# Mutations in a minibinder against ribosomal protein uL22

The target is large ribosomal subunit protein uL22 from Syntrophobacter fumaroxidans.

Target sequence: MEVRAVSKFLRVSPHKARLVADLVRGKKVSDALTILKFTPKKSGRFINKTLRSAVANAENTKSMDVETLFVKSIFVDKGPQLKRWRPRAMGRATKILKGSSHITIILAEK

Starting binder sequence: SARAKLDATKAVLFFNMRRIRIYQAEGDSLSEDDKEDMEDTKEMYKLGLQEAQRLRRWMLKNAGKLAPEERVNEQDEKDIAEFEALQRELEQ

Co-folded model of the target and the binder:
């Protein structure tokens, strides 16, 4: 009675992703999609993509009614920090550490 | 339903408003990533406000087709006015 989707190694900080995750946890899928439509792209797009993948998995399961789906669980795990170089003047670059995330979404029928 | 969509839209508008207020308080000390997120948040706030206003207009025009609890209420008007006030501030 459940379907899941996992997205790993996403270029979004776990803290920012968790804020959006908290906003959609427990919501009916249709409401969560509305919420995600107007969340900031950097923090929300990976959750939106992961949610749409979970819905697609539910659609491939003949026994599930997509119209009754809700976000049973959503959680964000910390991924490895990623080294980045930010371009500067005169060919120089500054080393930056960027956080990454793994997002898991579990949908169930209500 | 239009009521459900308006409620969800208001929820994300409050979320974005809160984030904008936090960024405003930090001012010029924001990291480059947070400055980028602030501008994206402002863009999404504007689009979300436009959607809330569209839903409000539709619900008012179609009030006769809606159950009383589905119609625009006083709290909706107060919330949208608050969202509009921040948007005006941001456009100065």
């Amino acid at each position: 009675m459940e379907v899941r989707a996992v997205s790993k190694f996403l270029r979004v900080s776990p803290h920012k992703a968790r804020l959006v995750a908290d906003l959609v946890r427990g919501k009916k899928v249709s409401d969560a999609l509305t919420i995600l439509k107007f969340t900031p792209k950097k923090s929300g797009r990976f959750i939106n993509k992961t949610l749409r993948s979970a819905v697609a998995n539910a659609e491939n399961t003949k026994s599930m009614d997509v119209e009754t789906l809700f976000v049973k669980s959503i959680f964000v795990d910390k991924g490895p920090q990623l080294k980045r170089w930010r371009p500067r003047a005169m060919g120089r670059a500054t080393k930056i550490l960027k956080g990454s995330s793994h997002i898991t979404i579990i949908l169930a029928e209500k | 339903s239009a009521r459900a969509k308006l409620d969800a839209t208001k929820a994300v508008l409050f979320f974005n408003m809160r984030r904008i207020r936090i960024y405003q308080a930090e001012g010029d000390s924001l990291s480059e990533d947070d400055k980028e997120d602030m501008e994206d948040t402002k863009e999404m706030y504007k689009l979300g406000l436009q959607e809330a206003q569209r839903l409000r207009r539709w619900m008012l025009k179609n009030a006769g087709k809606l159950a009383p609890e589905e119609r625009v209420n006083e709290q909706d008007e107060k919330d949208i006015a608050e969202f509009e006030a921040l948007q005006r501030e941001l456009e100065q």

All structures and outcomes here are computed rather than measured, and real binding may differ.

(1) The first candidate carries Asp33→Glu and Gly48→Ala in binder helix 2. Asp33 forms salt bridges with target Lys42 and Lys98, and Gly48 grazes target Phe38. Following these mutations, the complex shows greatly impaired predicted binding, and the starting design remains the current lead. No reliable binding arrangement emerges, so the contacts cannot show which mutation is responsible.

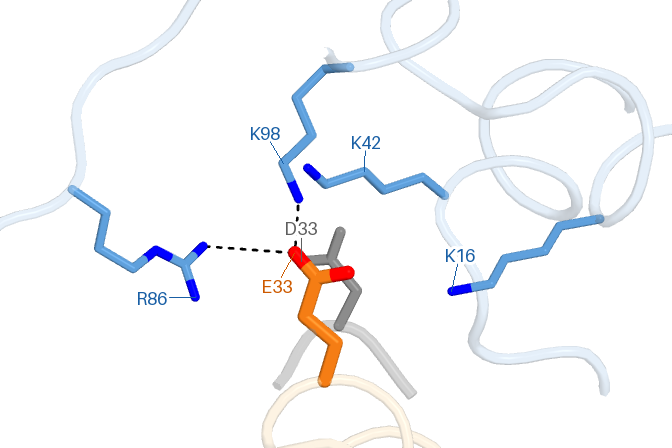
Asp33→Glu, with the old side chain in gray, the new one in orange, and target Lys16, Lys42, Arg86 and Lys98 in blue. These views use one predicted model apiece and draw its polar contacts as dashes; the text follows the consensus of the predictions, so the two can differ.

(2) Ala4→Arg changes a helix 1 residue that lightly touches target Asp31, and Ser31→Asp changes a binder loop residue with no steady target contact. If both were made, binding would probably be greatly improved, and this candidate becomes the current lead. Arg4 forms a salt bridge with target Asp31, despite lying near the positive charge of target Lys28. The binder's own Asp31 stays unengaged, so the new charge pair is the likelier explanation, though it is not tested alone.

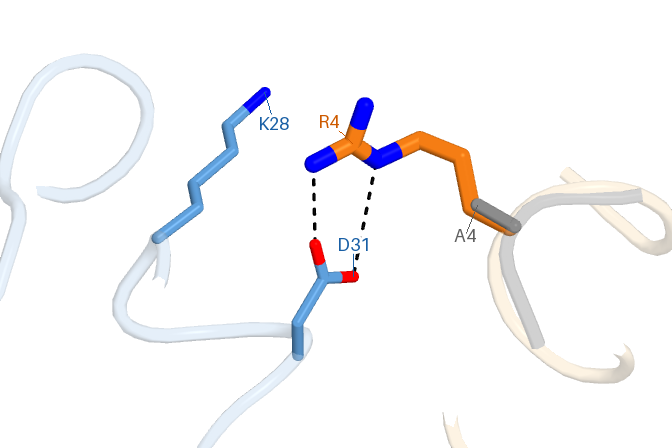
Ala4→Arg with target Lys28 and Asp31.

(3) Ala11→Glu and Phe14→His both lie in helix 1, where Ala11 brushes target Leu23 and Phe14 has no lasting target contact. Carrying both, the binder is predicted to bind better than the current lead, and replaces it. Glu11 packs against Leu23 and forms a salt bridge with target Lys27, while His14 gains no partner. A hydrogen bond from binder Asp40 to the backbone of target Lys42, seen in the starting design, also reappears. Glutamate plausibly suits this site because its methylene groups can rest on the leucine while its carboxylate reaches the lysine.

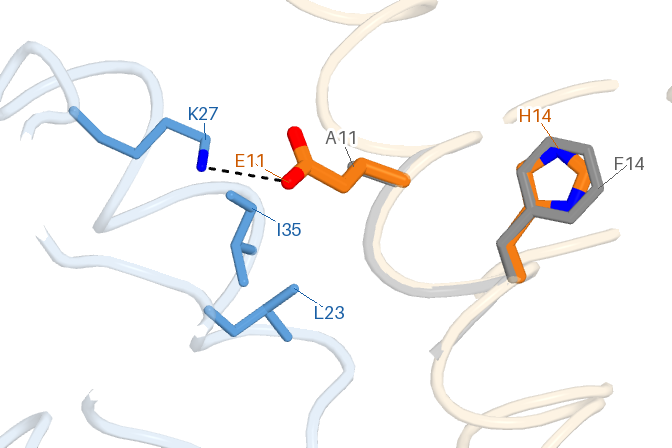
Ala11→Glu and Phe14→His with target Leu23, Lys27 and Ile35.

(4) Val12→Met in helix 1 is paired with Gly48→Phe in helix 2. Val12 nestles against target Ile35, Phe38 and Thr39, and Gly48 lies at the edge of Phe38. Following these mutations, modelled binding is severely impaired, and the binder cannot be placed with confidence. Both side chains grow, so either may crowd the surface around target Phe38.

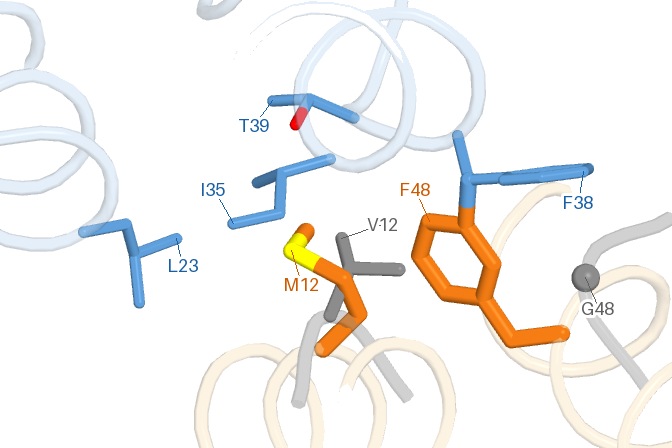
Val12→Met and Gly48→Phe with target Leu23, Ile35, Phe38 and Thr39.

(5) Val12→His and Met44→Val alter residues that meet target Phe38 and Thr39 from helices 1 and 2, respectively. If they were made, binding would probably be heavily compromised. The predicted arrangement is too uncertain to yield contacts. A polar ring at position 12 may fit this largely nonpolar patch poorly, and valine may lack the reach of Met44.

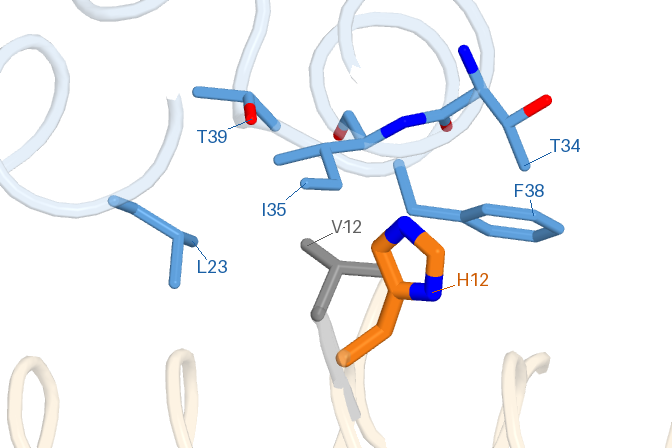
Val12→His with target Leu23, Thr34, Ile35, Phe38 and Thr39.

(6) The next candidate combines Asn16→Leu in helix 1 with Thr41→Leu in helix 2. Asn16 hydrogen-bonds to the backbone of target Phe38, and Thr41 rests on target Pro40. Carrying both leucines, the binder is expected to bind far less well than the current lead, and it has no dependable placement. Leucine cannot make the side-chain hydrogen bond of asparagine, which may contribute, although the effect of Leu41 is not separated.

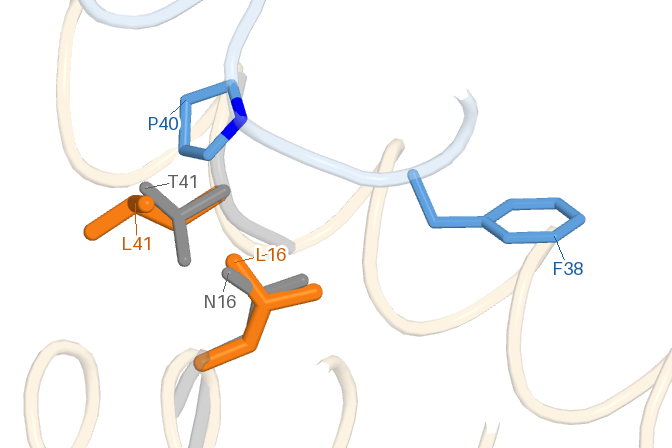
Asn16→Leu and Thr41→Leu, superimposed on the current lead's pose, with target Phe38 and Pro40.

(7) Ala8→His and Thr9→Trp change neighbors in helix 1. Ala8 sits against target Asp31 and Thr34, while Thr9 skims target Thr34 and Phe38. Following these mutations, the complex shows much weaker predicted binding. His8 packs against target Lys27 and Asp31 and hydrogen-bonds to the latter, and Trp9 lies on Thr34 and Phe38. Binder Phe15 gains contact with target Val20, but Asp40 loses its bond to the target Lys42 backbone. These contacts do not readily explain so large a loss, although the bulky rings may shift how the binder sits.

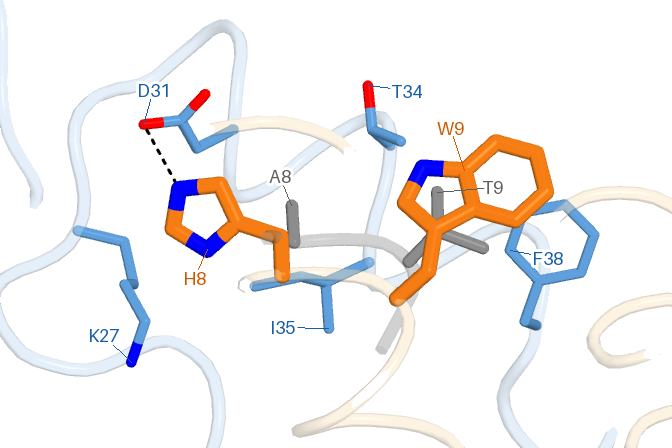
Ala8→His and Thr9→Trp with target Lys27, Asp31, Thr34, Ile35 and Phe38.

(8) Arg4→Leu replaces the helix 1 partner of target Asp31, and Glu36→Ser replaces a helix 2 residue that only brushes target Lys42 in the current lead. If both were made, binding would probably be greatly compromised. Leu4 scarcely reaches target Asp31, Ser36 has no steady contact, and the bond from binder Asp40 to target Lys42 is lost. Removal of the Arg4 salt bridge is a likely contributor, consistent with candidate 2.

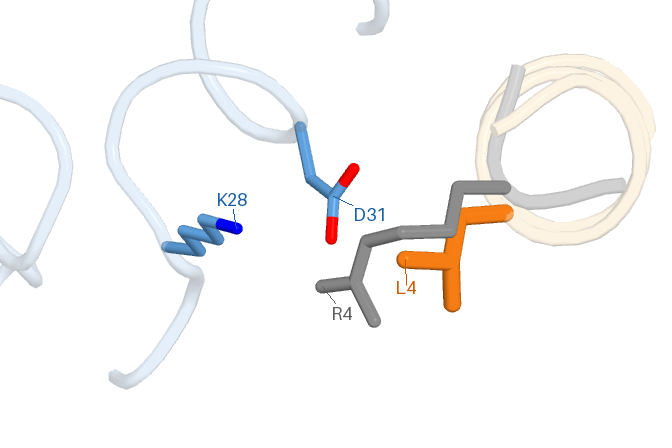
Arg4→Leu with target Lys28 and Asp31.

(9) Asp33→Gln and Thr41→Met lie in helix 2, where Asp33 pairs with target Lys42 and Lys98 and Thr41 contacts target Pro40. Carrying them, the binder is impaired in predicted binding relative to the current lead. Gln33 hydrogen-bonds to Lys42 in place of the salt bridges, Met41 still rests on Pro40, and binder Asp40 loses its bond to the Lys42 backbone. A neutral amide may serve these lysines less well than a carboxylate, though the larger methionine could also matter.

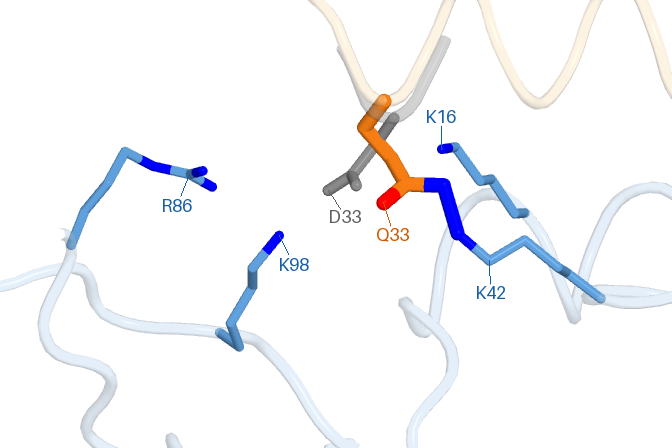
Asp33→Gln with target Lys16, Lys42, Arg86 and Lys98.

(10) Ala8→Phe and Glu11→Leu alter helix 1, where Ala8 meets target Asp31 and Thr34 and Glu11 engages target Leu23 and Lys27. Following these mutations, computed binding is sharply impaired. Phe8 lies against target Lys27, Asp31 and Ile35, and binder Asp33 gains packing against target Lys98. Leu11 keeps the Leu23 contact but cannot form the salt bridge. The lost charge, excess bulk at position 8, or both may outweigh the added packing.

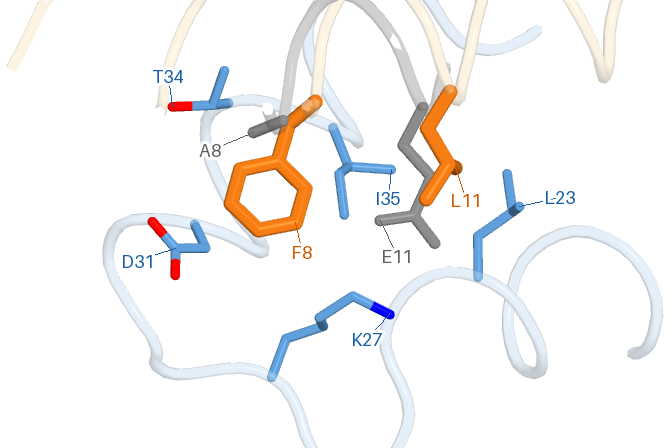
Ala8→Phe and Glu11→Leu with target Leu23, Lys27, Asp31, Thr34 and Ile35.

(11) Asp33→Glu is now combined with Asp34→Ser in helix 2. Asp33 forms salt bridges with target Lys42 and Lys98, and Asp34 with target Lys16. If both mutations were made, binding would probably be about the same, so the current lead stands. Ser34 makes no steady contact, while Glu33 leaves Lys42 and Lys98 and takes over Lys16, which may compensate. Tolerance of Glu33 here casts suspicion on Gly48→Ala in candidate 1, although the surrounding sequences differ.

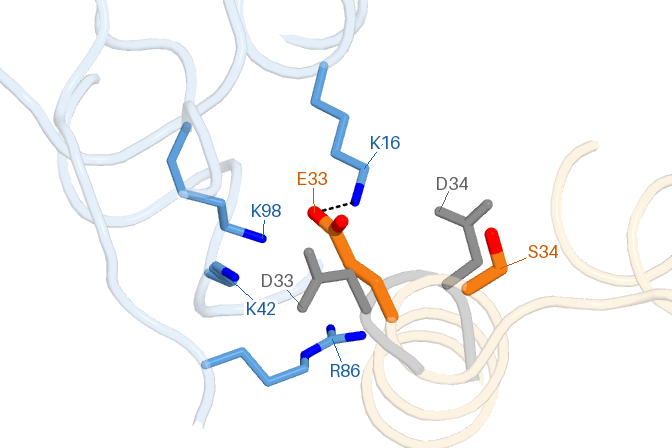
Asp33→Glu and Asp34→Ser with target Lys16, Lys42, Arg86 and Lys98.

(12) Arg4→Ala and Glu11→Asp shorten the helix 1 residues that pair with target Asp31 and Lys27, respectively. Carrying both, the binder is predicted to bind far more weakly than the current lead. Ala4 only grazes target Asp31, Asp11 hardly reaches target Leu23 and Lys27, and binder Asp40 loses its bond to target Lys42. Loss of the helix 1 salt bridges is the likely cause. Aspartate keeps the charge at position 11, which suggests that reaching Lys27 also takes length.

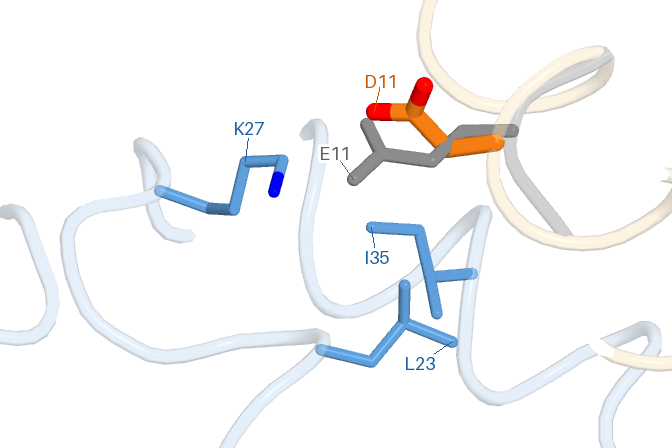
Glu11→Asp with target Leu23, Lys27 and Ile35.

(13) Asp31→Ser restores the binder's original loop residue, and Leu86→Phe changes helix 3. Neither old residue is in steady contact with the target. Following these mutations, predicted binding is essentially unchanged, and the current lead is retained. The new residues are also unengaged, and the result supports Arg4 as the source of the gain in candidate 2. The bond from binder Asp40 to target Lys42 disappears here too, so its loss alone is unlikely to explain the declines elsewhere.

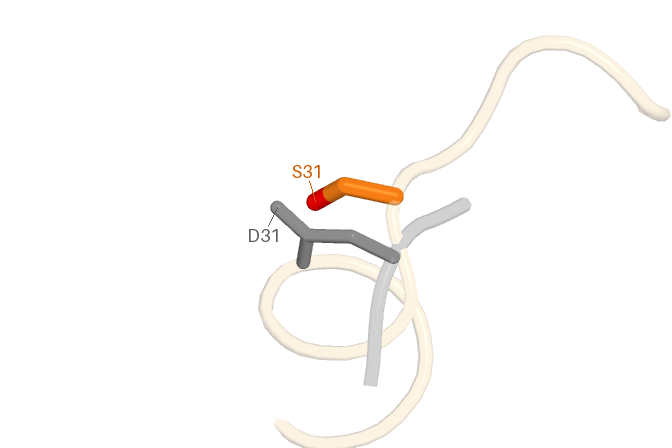
Binder Asp31→Ser, with no target residue near enough to draw.

(14) Pro68→Glu in a loop and Ala85→Glu in helix 3 replace residues without lasting target contacts. If they were made, binding would probably be little affected, and the current lead is kept. Neither glutamate finds a partner on the target, suggesting that negative charge adds little unless it is placed within reach of one.

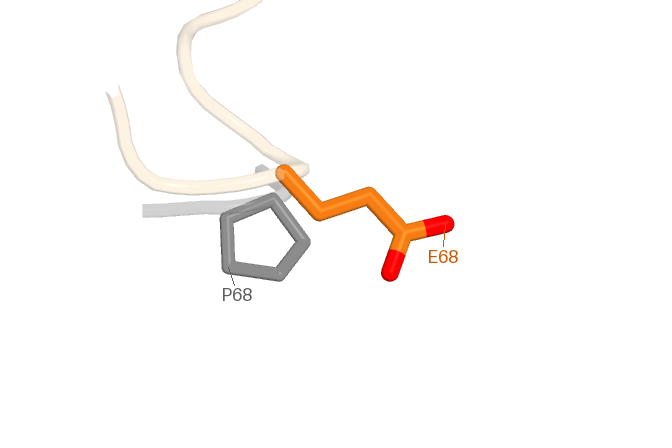
Pro68→Glu, with no target residue close enough to show.

(15) Thr41→Ser and Leu47→Glu change helix 2 residues that lie against target Pro40 and Phe38, respectively. Carrying them, the binder is expected to bind much less well than the current lead. No trustworthy arrangement is obtained. Serine lacks the methyl group of threonine, and glutamate would put a charge beside an aromatic ring, so either could weaken the nonpolar packing.

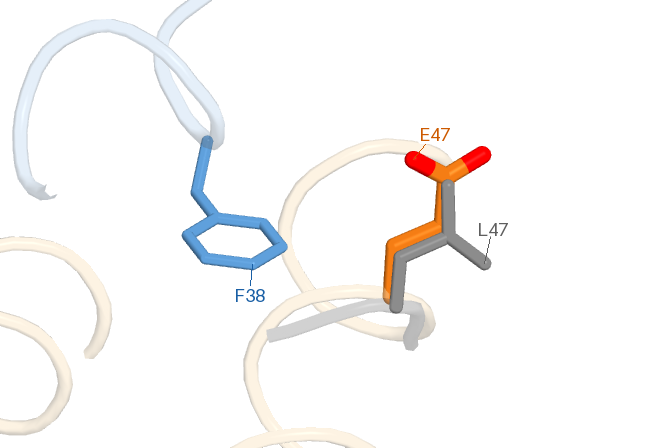
Leu47→Glu with target Phe38.

(16) Asp37→Leu and Asp40→Tyr also lie in helix 2. Asp37 lightly touches target Lys16, Pro40 and Ser43, while Asp40 packs against target Pro40 and Lys41 and hydrogen-bonds to the backbone of target Lys41 and Lys42. Following these mutations, the complex shows greatly impaired modelled binding, and the binder's position is uncertain. A compact carboxylate is well suited to backbone amides at the start of a target helix, and tyrosine probably cannot fill that role, though Leu37 may share responsibility.

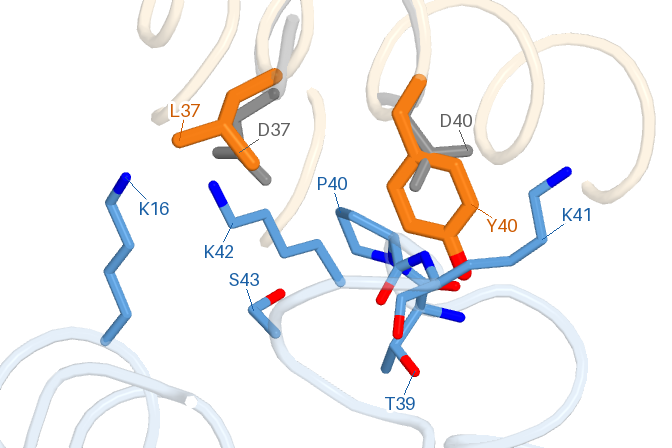
Asp40→Tyr and Asp37→Leu, superimposed on the current lead's pose, with target Lys16 and Thr39 through Ser43.

The best design overall is candidate 3, which carries Ala4→Arg, Ala11→Glu, Phe14→His and Ser31→Asp. Its predicted binding is far better than that of the starting design, and its interface is modelled with confidence.

Final binder sequence: SARRKLDATKEVLHFNMRRIRIYQAEGDSLDEDDKEDMEDTKEMYKLGLQEAQRLRRWMLKNAGKLAPEERVNEQDEKDIAEFEALQRELEQ

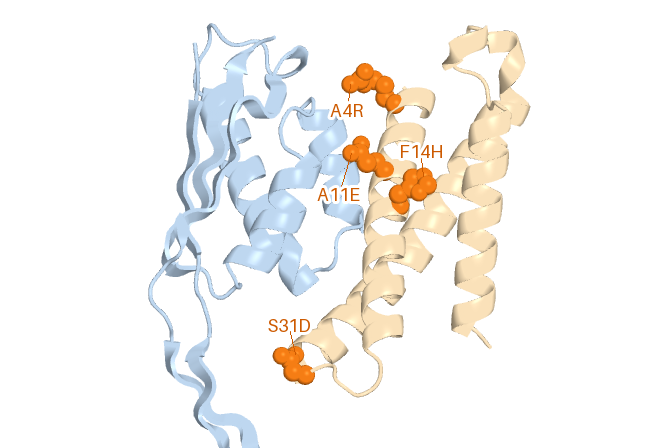
The final complex, with the target in pale blue, the binder in pale orange, and side chains that differ from the start as orange spheres.

On binder helix 1, the predictions favor long, charged side chains that reach opposite charges: Arg4 for target Asp31, and Glu11 for target Lys27 and the nearby Leu23. They also favor keeping a small Ala8 and a compact, nonpolar Val12, with Asn16 bonding to the backbone of target Phe38. Binder Phe15 and Arg19 pack against target Leu19 but are not varied.

On helix 2, the favored design surrounds target Phe38 with Met44, Leu47 and Glu51, leaves glycine at position 48, and sets Thr41 against target Pro40. Binder Asp40 engages the backbone of target Lys41 and Lys42, while Asp33 and Asp34 meet the group of target Lys16, Lys42 and Lys98, where some rearrangement of charge is tolerated. Because the mutations come in pairs, individual preferences remain inferences. With that limit, the predictions argue against added bulk at positions 8, 12 and 48, against shortening or neutralizing residues 4 and 11, against a charge at position 47, and against replacing the side chains that bond to the target's backbone.